# Substitutions in a minibinder for a MarR family regulator

The target is a MarR family transcriptional regulator from Eubacterium: MENRRIIRDMHCVSNKLSRQLDNLLSTQGITHMQFAILSFITRSTNDGKDVFQKNLEISFDIRPSSVSSILSLMEEKKLIKRVSVKNDARLRKIILTKEGSKKYDDVHAKVIMFENKIKSLFSDDEIKVFFNVLDKLYDYTEE

The starting binder has 67 residues: MDYSKFSTKTLKRMLKRTRRKYKKFQKKFRKAKAELDYFMFLGLFMHFLFQYKAILKVYEKKEEEKS

The site is mostly helical. The binder's second helix lies along target residues including Asp22, Met33, Ser39, Phe40 and Phe60, while its first helix reaches Tyr138 and the loop residue Asp61. All structures and binding outcomes here are computed, and none is measured. Each mutant is compared with the reference, the best design up to that point.

## 1. Phe50Leu

Binder Phe50, in the second helix, rests against target Ser18 and Asp22. What does a smaller hydrophobic side chain do here?

Result: The mutant ranks about the same, and the reference stays. Leucine only grazes target Asp22 and His32, and backbone hydrogen bonds to target Ser39 disappear while binder Arg30 gains a salt bridge to target Asp135. The ring appears dispensable.

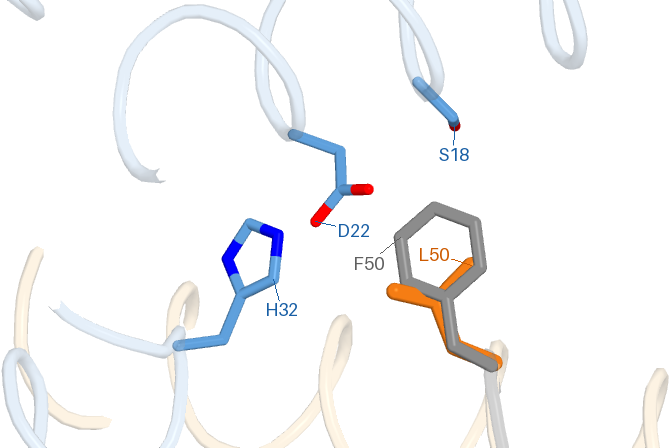
Phe50Leu near target Ser18, Asp22 and His32, with the old side chain gray, the new one orange and target residues blue. Only one of the repeated predictions is pictured each time, with dashes for its possible hydrogen bonds; only those that persist from model to model count as bonds in the text.

## 2. Met40Thr

Binder Met40, in the second helix, touches target Phe40 and Phe60 and has a backbone hydrogen bond to target Ser39. How does a short, polar threonine compare?

Result: It ranks better, and Met40Thr joins the reference. Threonine keeps those contacts and adds hydrogen bonds to target Ser39 and the backbone of target Phe40. It probably suits this mixed surface by offering both a hydroxyl and a methyl group.

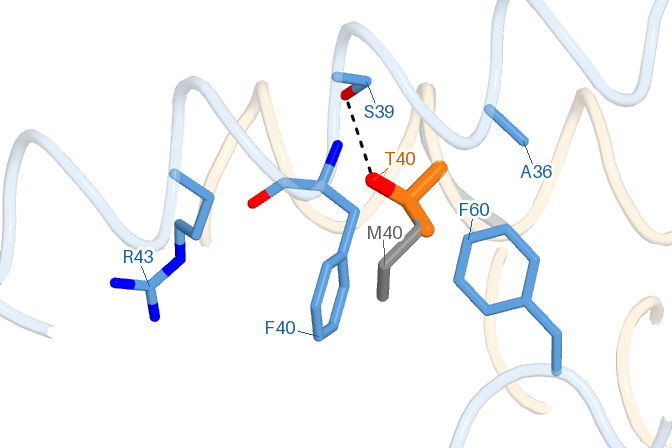
Met40Thr among target Ala36, Ser39, Phe40, Arg43 and Phe60.

## 3. His47Phe

Binder His47, in the second helix, lies against target Met33. What happens with a nonpolar ring?

Result: The mutant ranks worse and is dropped. Phenylalanine still touches target Met33, so the contacts do not explain the decline.

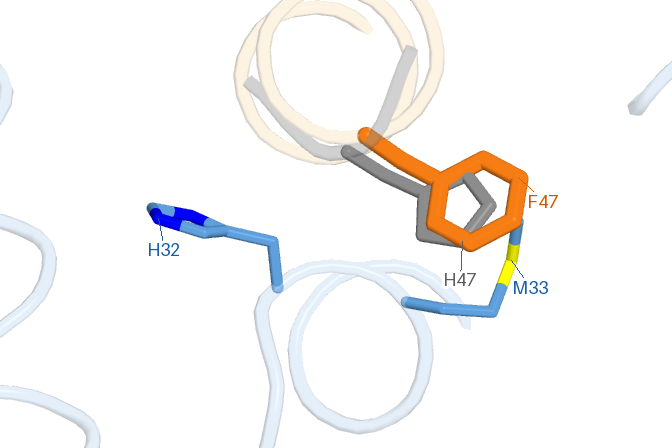
His47Phe beside target His32 and Met33.

## 4. Met46Tyr

Further along the same binder helix face, Met46 meets target Ser18, Leu21 and His32. How does tyrosine fare?

Result: The ranking holds about level, and methionine stays. Tyrosine meets the same residues, suggesting that this patch accepts either a flexible chain or a ring.

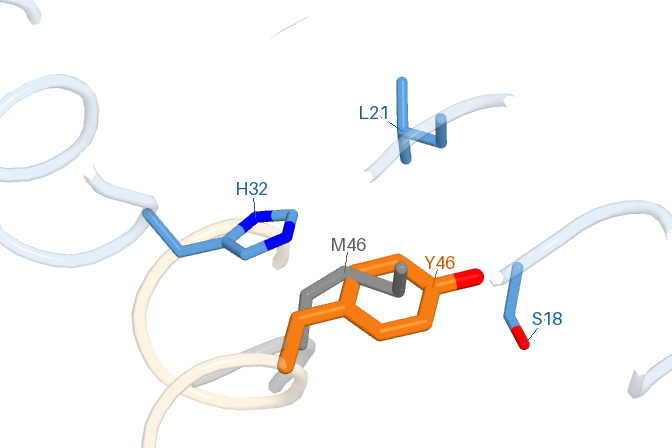
Met46Tyr with target Ser18, Leu21 and His32.

## 5. Ala34Asp

Ala34, in the binder's loop between helices, only brushes target Arg43. What does a negative charge do?

Result: This mutant ranks much like the reference and is not kept. Aspartate forms a salt bridge with target Arg43, but binder Asp37 loses its close packing against that arginine. The gain and loss may cancel.

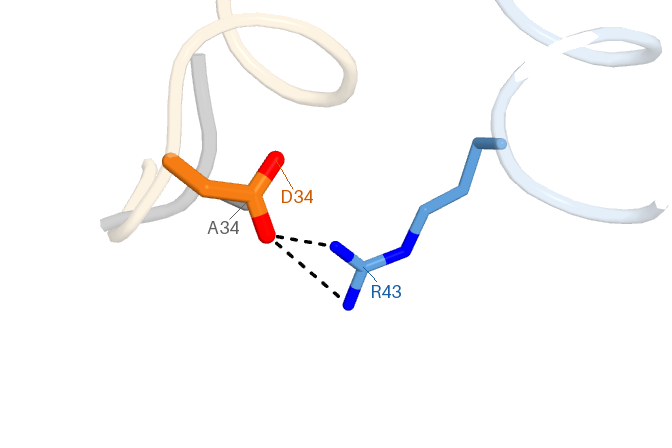
Ala34Asp next to target Arg43.

## 6. Arg30Phe

Binder Arg30, in the first helix, pairs with target Asp135 and leans on Tyr138. What if phenylalanine replaces it?

Result: The ranking hardly moves, so arginine remains. The ring keeps the contact with target Tyr138 without the salt bridge, which suggests that the charge pair is not essential.

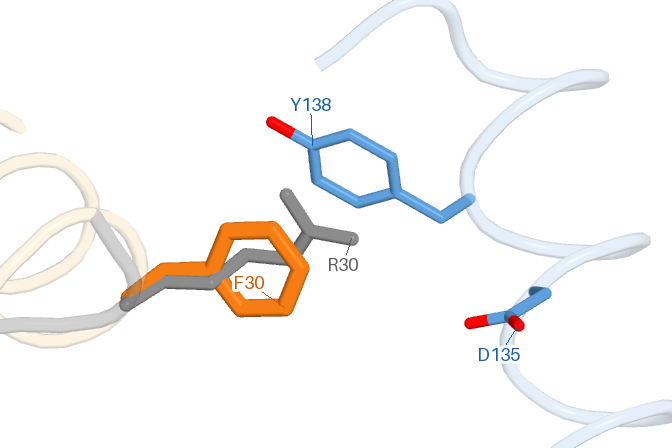
Arg30Phe with target Asp135 and Tyr138.

## 7. Phe48Gly

Binder Phe48, in the second helix, contacts Ile62 in the target's loop. What follows from removing the side chain?

Result: The mutant ranks far worse and is discarded. The modelled complex is too uncertain to read contacts from. Glycine removes hydrophobic surface and tends to destabilize helices, and either effect could contribute.

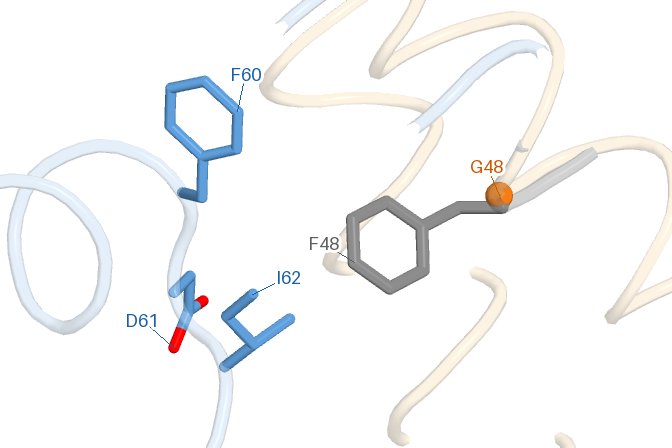
Phe48Gly laid onto the reference's pose, near target Phe60, Asp61 and Ile62.

## 8. Leu44Ile

Binder Leu44, in the second helix, nestles among target Met33, Ala36 and Phe60. How does its isomer compare?

Result: The two rank about equally, and leucine stays. Isoleucine retains only the contact with target Phe60, which may be enough for a branched hydrophobic residue here.

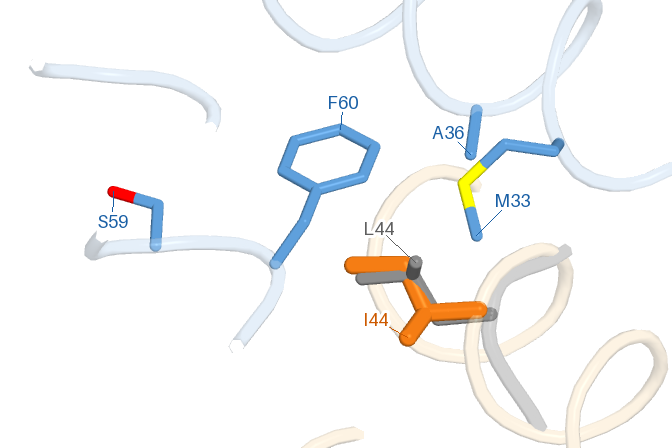
Leu44Ile among target Met33, Ala36, Ser59 and Phe60.

## 9. Thr40Trp

Binder Thr40 hydrogen-bonds to target Ser39 and the Phe40 backbone, and touches target Phe40 and Phe60. What does tryptophan do in its place?

Result: It ranks far worse, so threonine remains. Tryptophan spreads over target Ala36, Ser39, Phe40, Ser59 and Phe60, but the hydrogen bonds vanish, as does the backbone bond between binder Leu36 and target Ser39. Its bulk probably prevents the close approach they need.

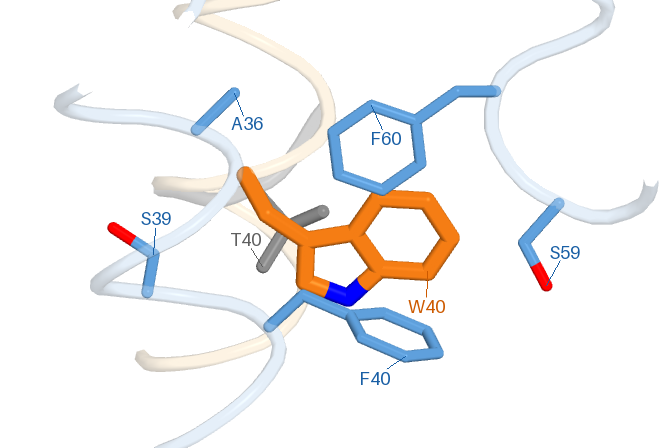
Thr40Trp among target Ala36, Ser39, Phe40, Ser59 and Phe60.

## 10. Phe25Leu

Binder Phe25, in the first helix, covers target Phe60 and Asp61. How does leucine compare?

Result: The mutant ranks worse and is set aside. Leucine makes no lasting contact with the target, and contacts shift around binder Lys21, Leu36 and Asp37. The ring's reach probably helps seat this helix.

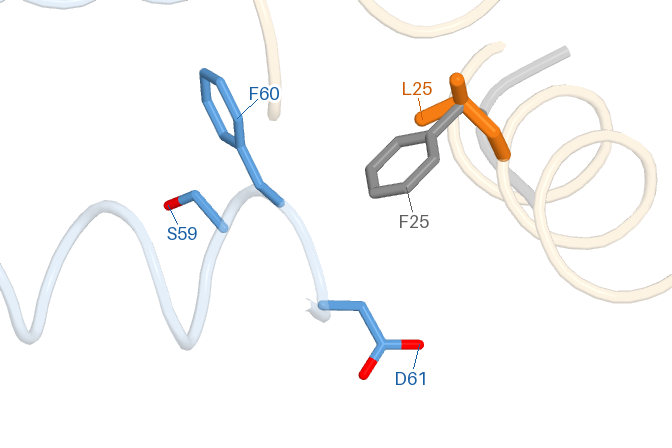
Phe25Leu near target Ser59, Phe60 and Asp61.

## 11. Leu44Met

Binder Leu44 sits against target Met33, Ala36 and Phe60. What about an unbranched methionine?

Result: This substitution ranks worse, and leucine is retained. The contact partners are unchanged and offer no explanation. Since isoleucine is tolerated, methionine's greater flexibility may be the cost.

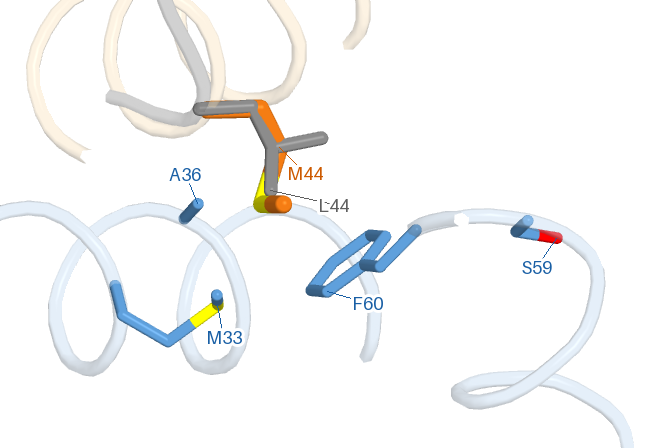
Leu44Met among target Met33, Ala36, Ser59 and Phe60.

## 12. Phe48Leu

Binder Phe48 rests on target Ile62. How does a smaller but still hydrophobic residue fare?

Result: It ranks worse, leaving the reference unchanged. Leucine has no consistent hold on the target, and binder Lys21 and Leu36 also lose packing contacts. Together with the glycine mutant, this suggests that phenylalanine's size is needed to reach target Ile62.

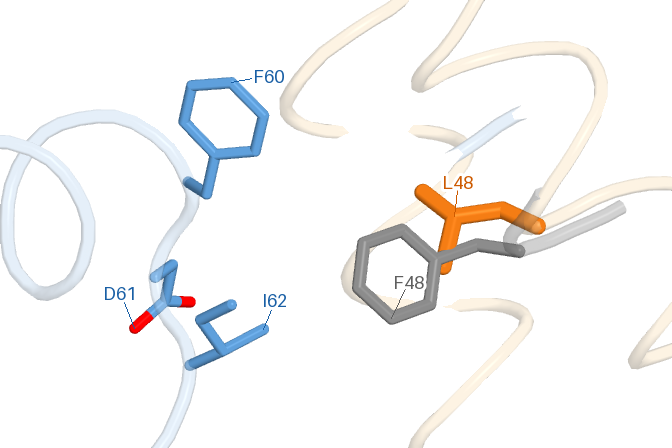
Phe48Leu near target Phe60, Asp61 and Ile62.

## 13. Lys21Tyr

Binder Lys21, in the first helix, lies along target Asp61 and hydrogen-bonds to its backbone. What changes with tyrosine?

Result: The mutant ranks worse and is not kept. Tyrosine preserves these contacts and adds a hydrogen bond to target Asp61, but binder Phe25 loses touch with Asp61 and binder Phe48 with Ile62. The ring may crowd its neighbours, and the positive charge near the aspartate is gone.

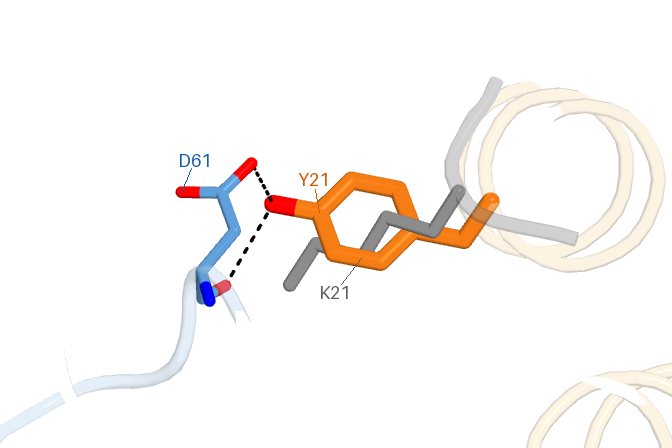
Lys21Tyr beside target Asp61.

## 14. Phe50Asn

In the current reference, binder Phe50 touches target Ser18, Asp22 and His32. What does a small amide do here?

Result: The mutant ranks better, and Phe50Asn is carried forward. Asparagine trades the packing for a hydrogen bond to target Asp22. Because leucine made little difference earlier, the gain probably comes from matching this polar patch rather than from size alone.

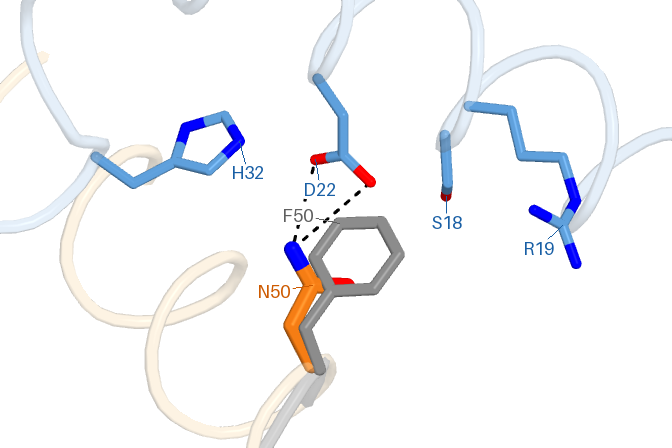
Phe50Asn with target Ser18, Arg19, Asp22 and His32.

## 15. Phe48Leu

Binder Phe48 still contacts target Ile62. How does leucine fare now that the binder carries Asn50?

Result: It ranks far worse, and phenylalanine stays. Leucine again fails to engage the target steadily, while binder Lys24 loses packing against target Asp61 and binder Leu44 against target Ala36. The ring seems to support the surrounding interface in both backgrounds.

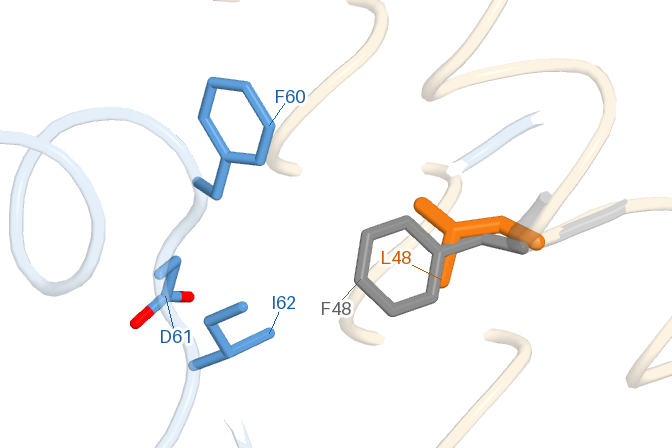
Phe48Leu in the Asn50 binder, near target Phe60, Asp61 and Ile62.

## 16. Arg30Tyr

Binder Arg30 forms a salt bridge with target Asp135 and lies against Tyr138. What does a ring bearing a hydroxyl do?

Result: The mutant ranks worse, so arginine is kept. Tyrosine touches both residues and hydrogen-bonds to target Asp135 and the backbones of Leu134 and Asp135. These contacts do not account for the decline, and the lost salt bridge alone is an unlikely cause, since phenylalanine was tolerated in the earlier reference.

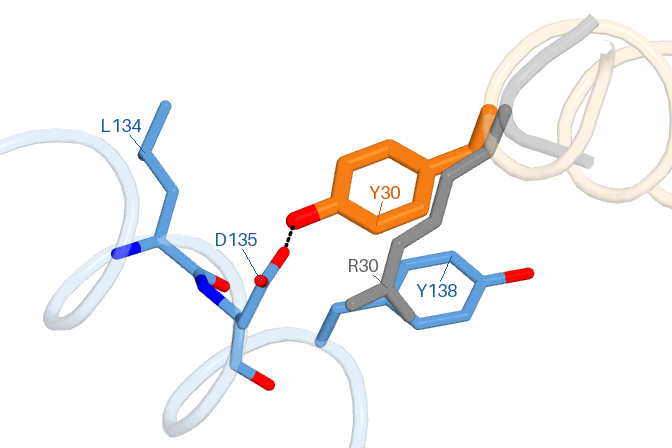
Arg30Tyr with target Leu134, Asp135 and Tyr138.

## The final design

The best design carries Met40Thr+Phe50Asn, ranks better than the start and has a confidently predicted interface.

Its sequence is: MDYSKFSTKTLKRMLKRTRRKYKKFQKKFRKAKAELDYFTFLGLFMHFLNQYKAILKVYEKKEEEKS

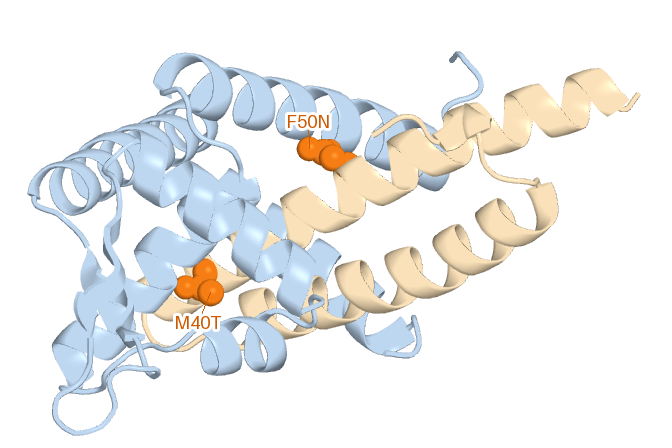
The whole final complex, with the target pale blue, the binder pale orange and the side chains that differ from the start as orange spheres.

## What does this target want from a binder?

The predictions favor small polar side chains at two binder positions: threonine at 40, bonding to target Ser39 and the Phe40 backbone, and asparagine at 50, facing target Asp22. They favor phenylalanine at binder positions 25 and 48, against target Phe60 to Ile62, and a branched hydrophobic residue at 44. Binder Lys21 and His47 are preferred to the aromatic replacements tried, while positions 34 and 46 tolerate their tested substitutions. Binder Leu36 and Phe39 also make broad contacts, though neither is varied.

The predictions disfavor shrinking binder Phe25 or Phe48, and placing tryptophan at 40, methionine at 44 or tyrosine at 30. Additional contacts do not by themselves improve predicted binding, especially when a larger side chain costs its neighbours theirs.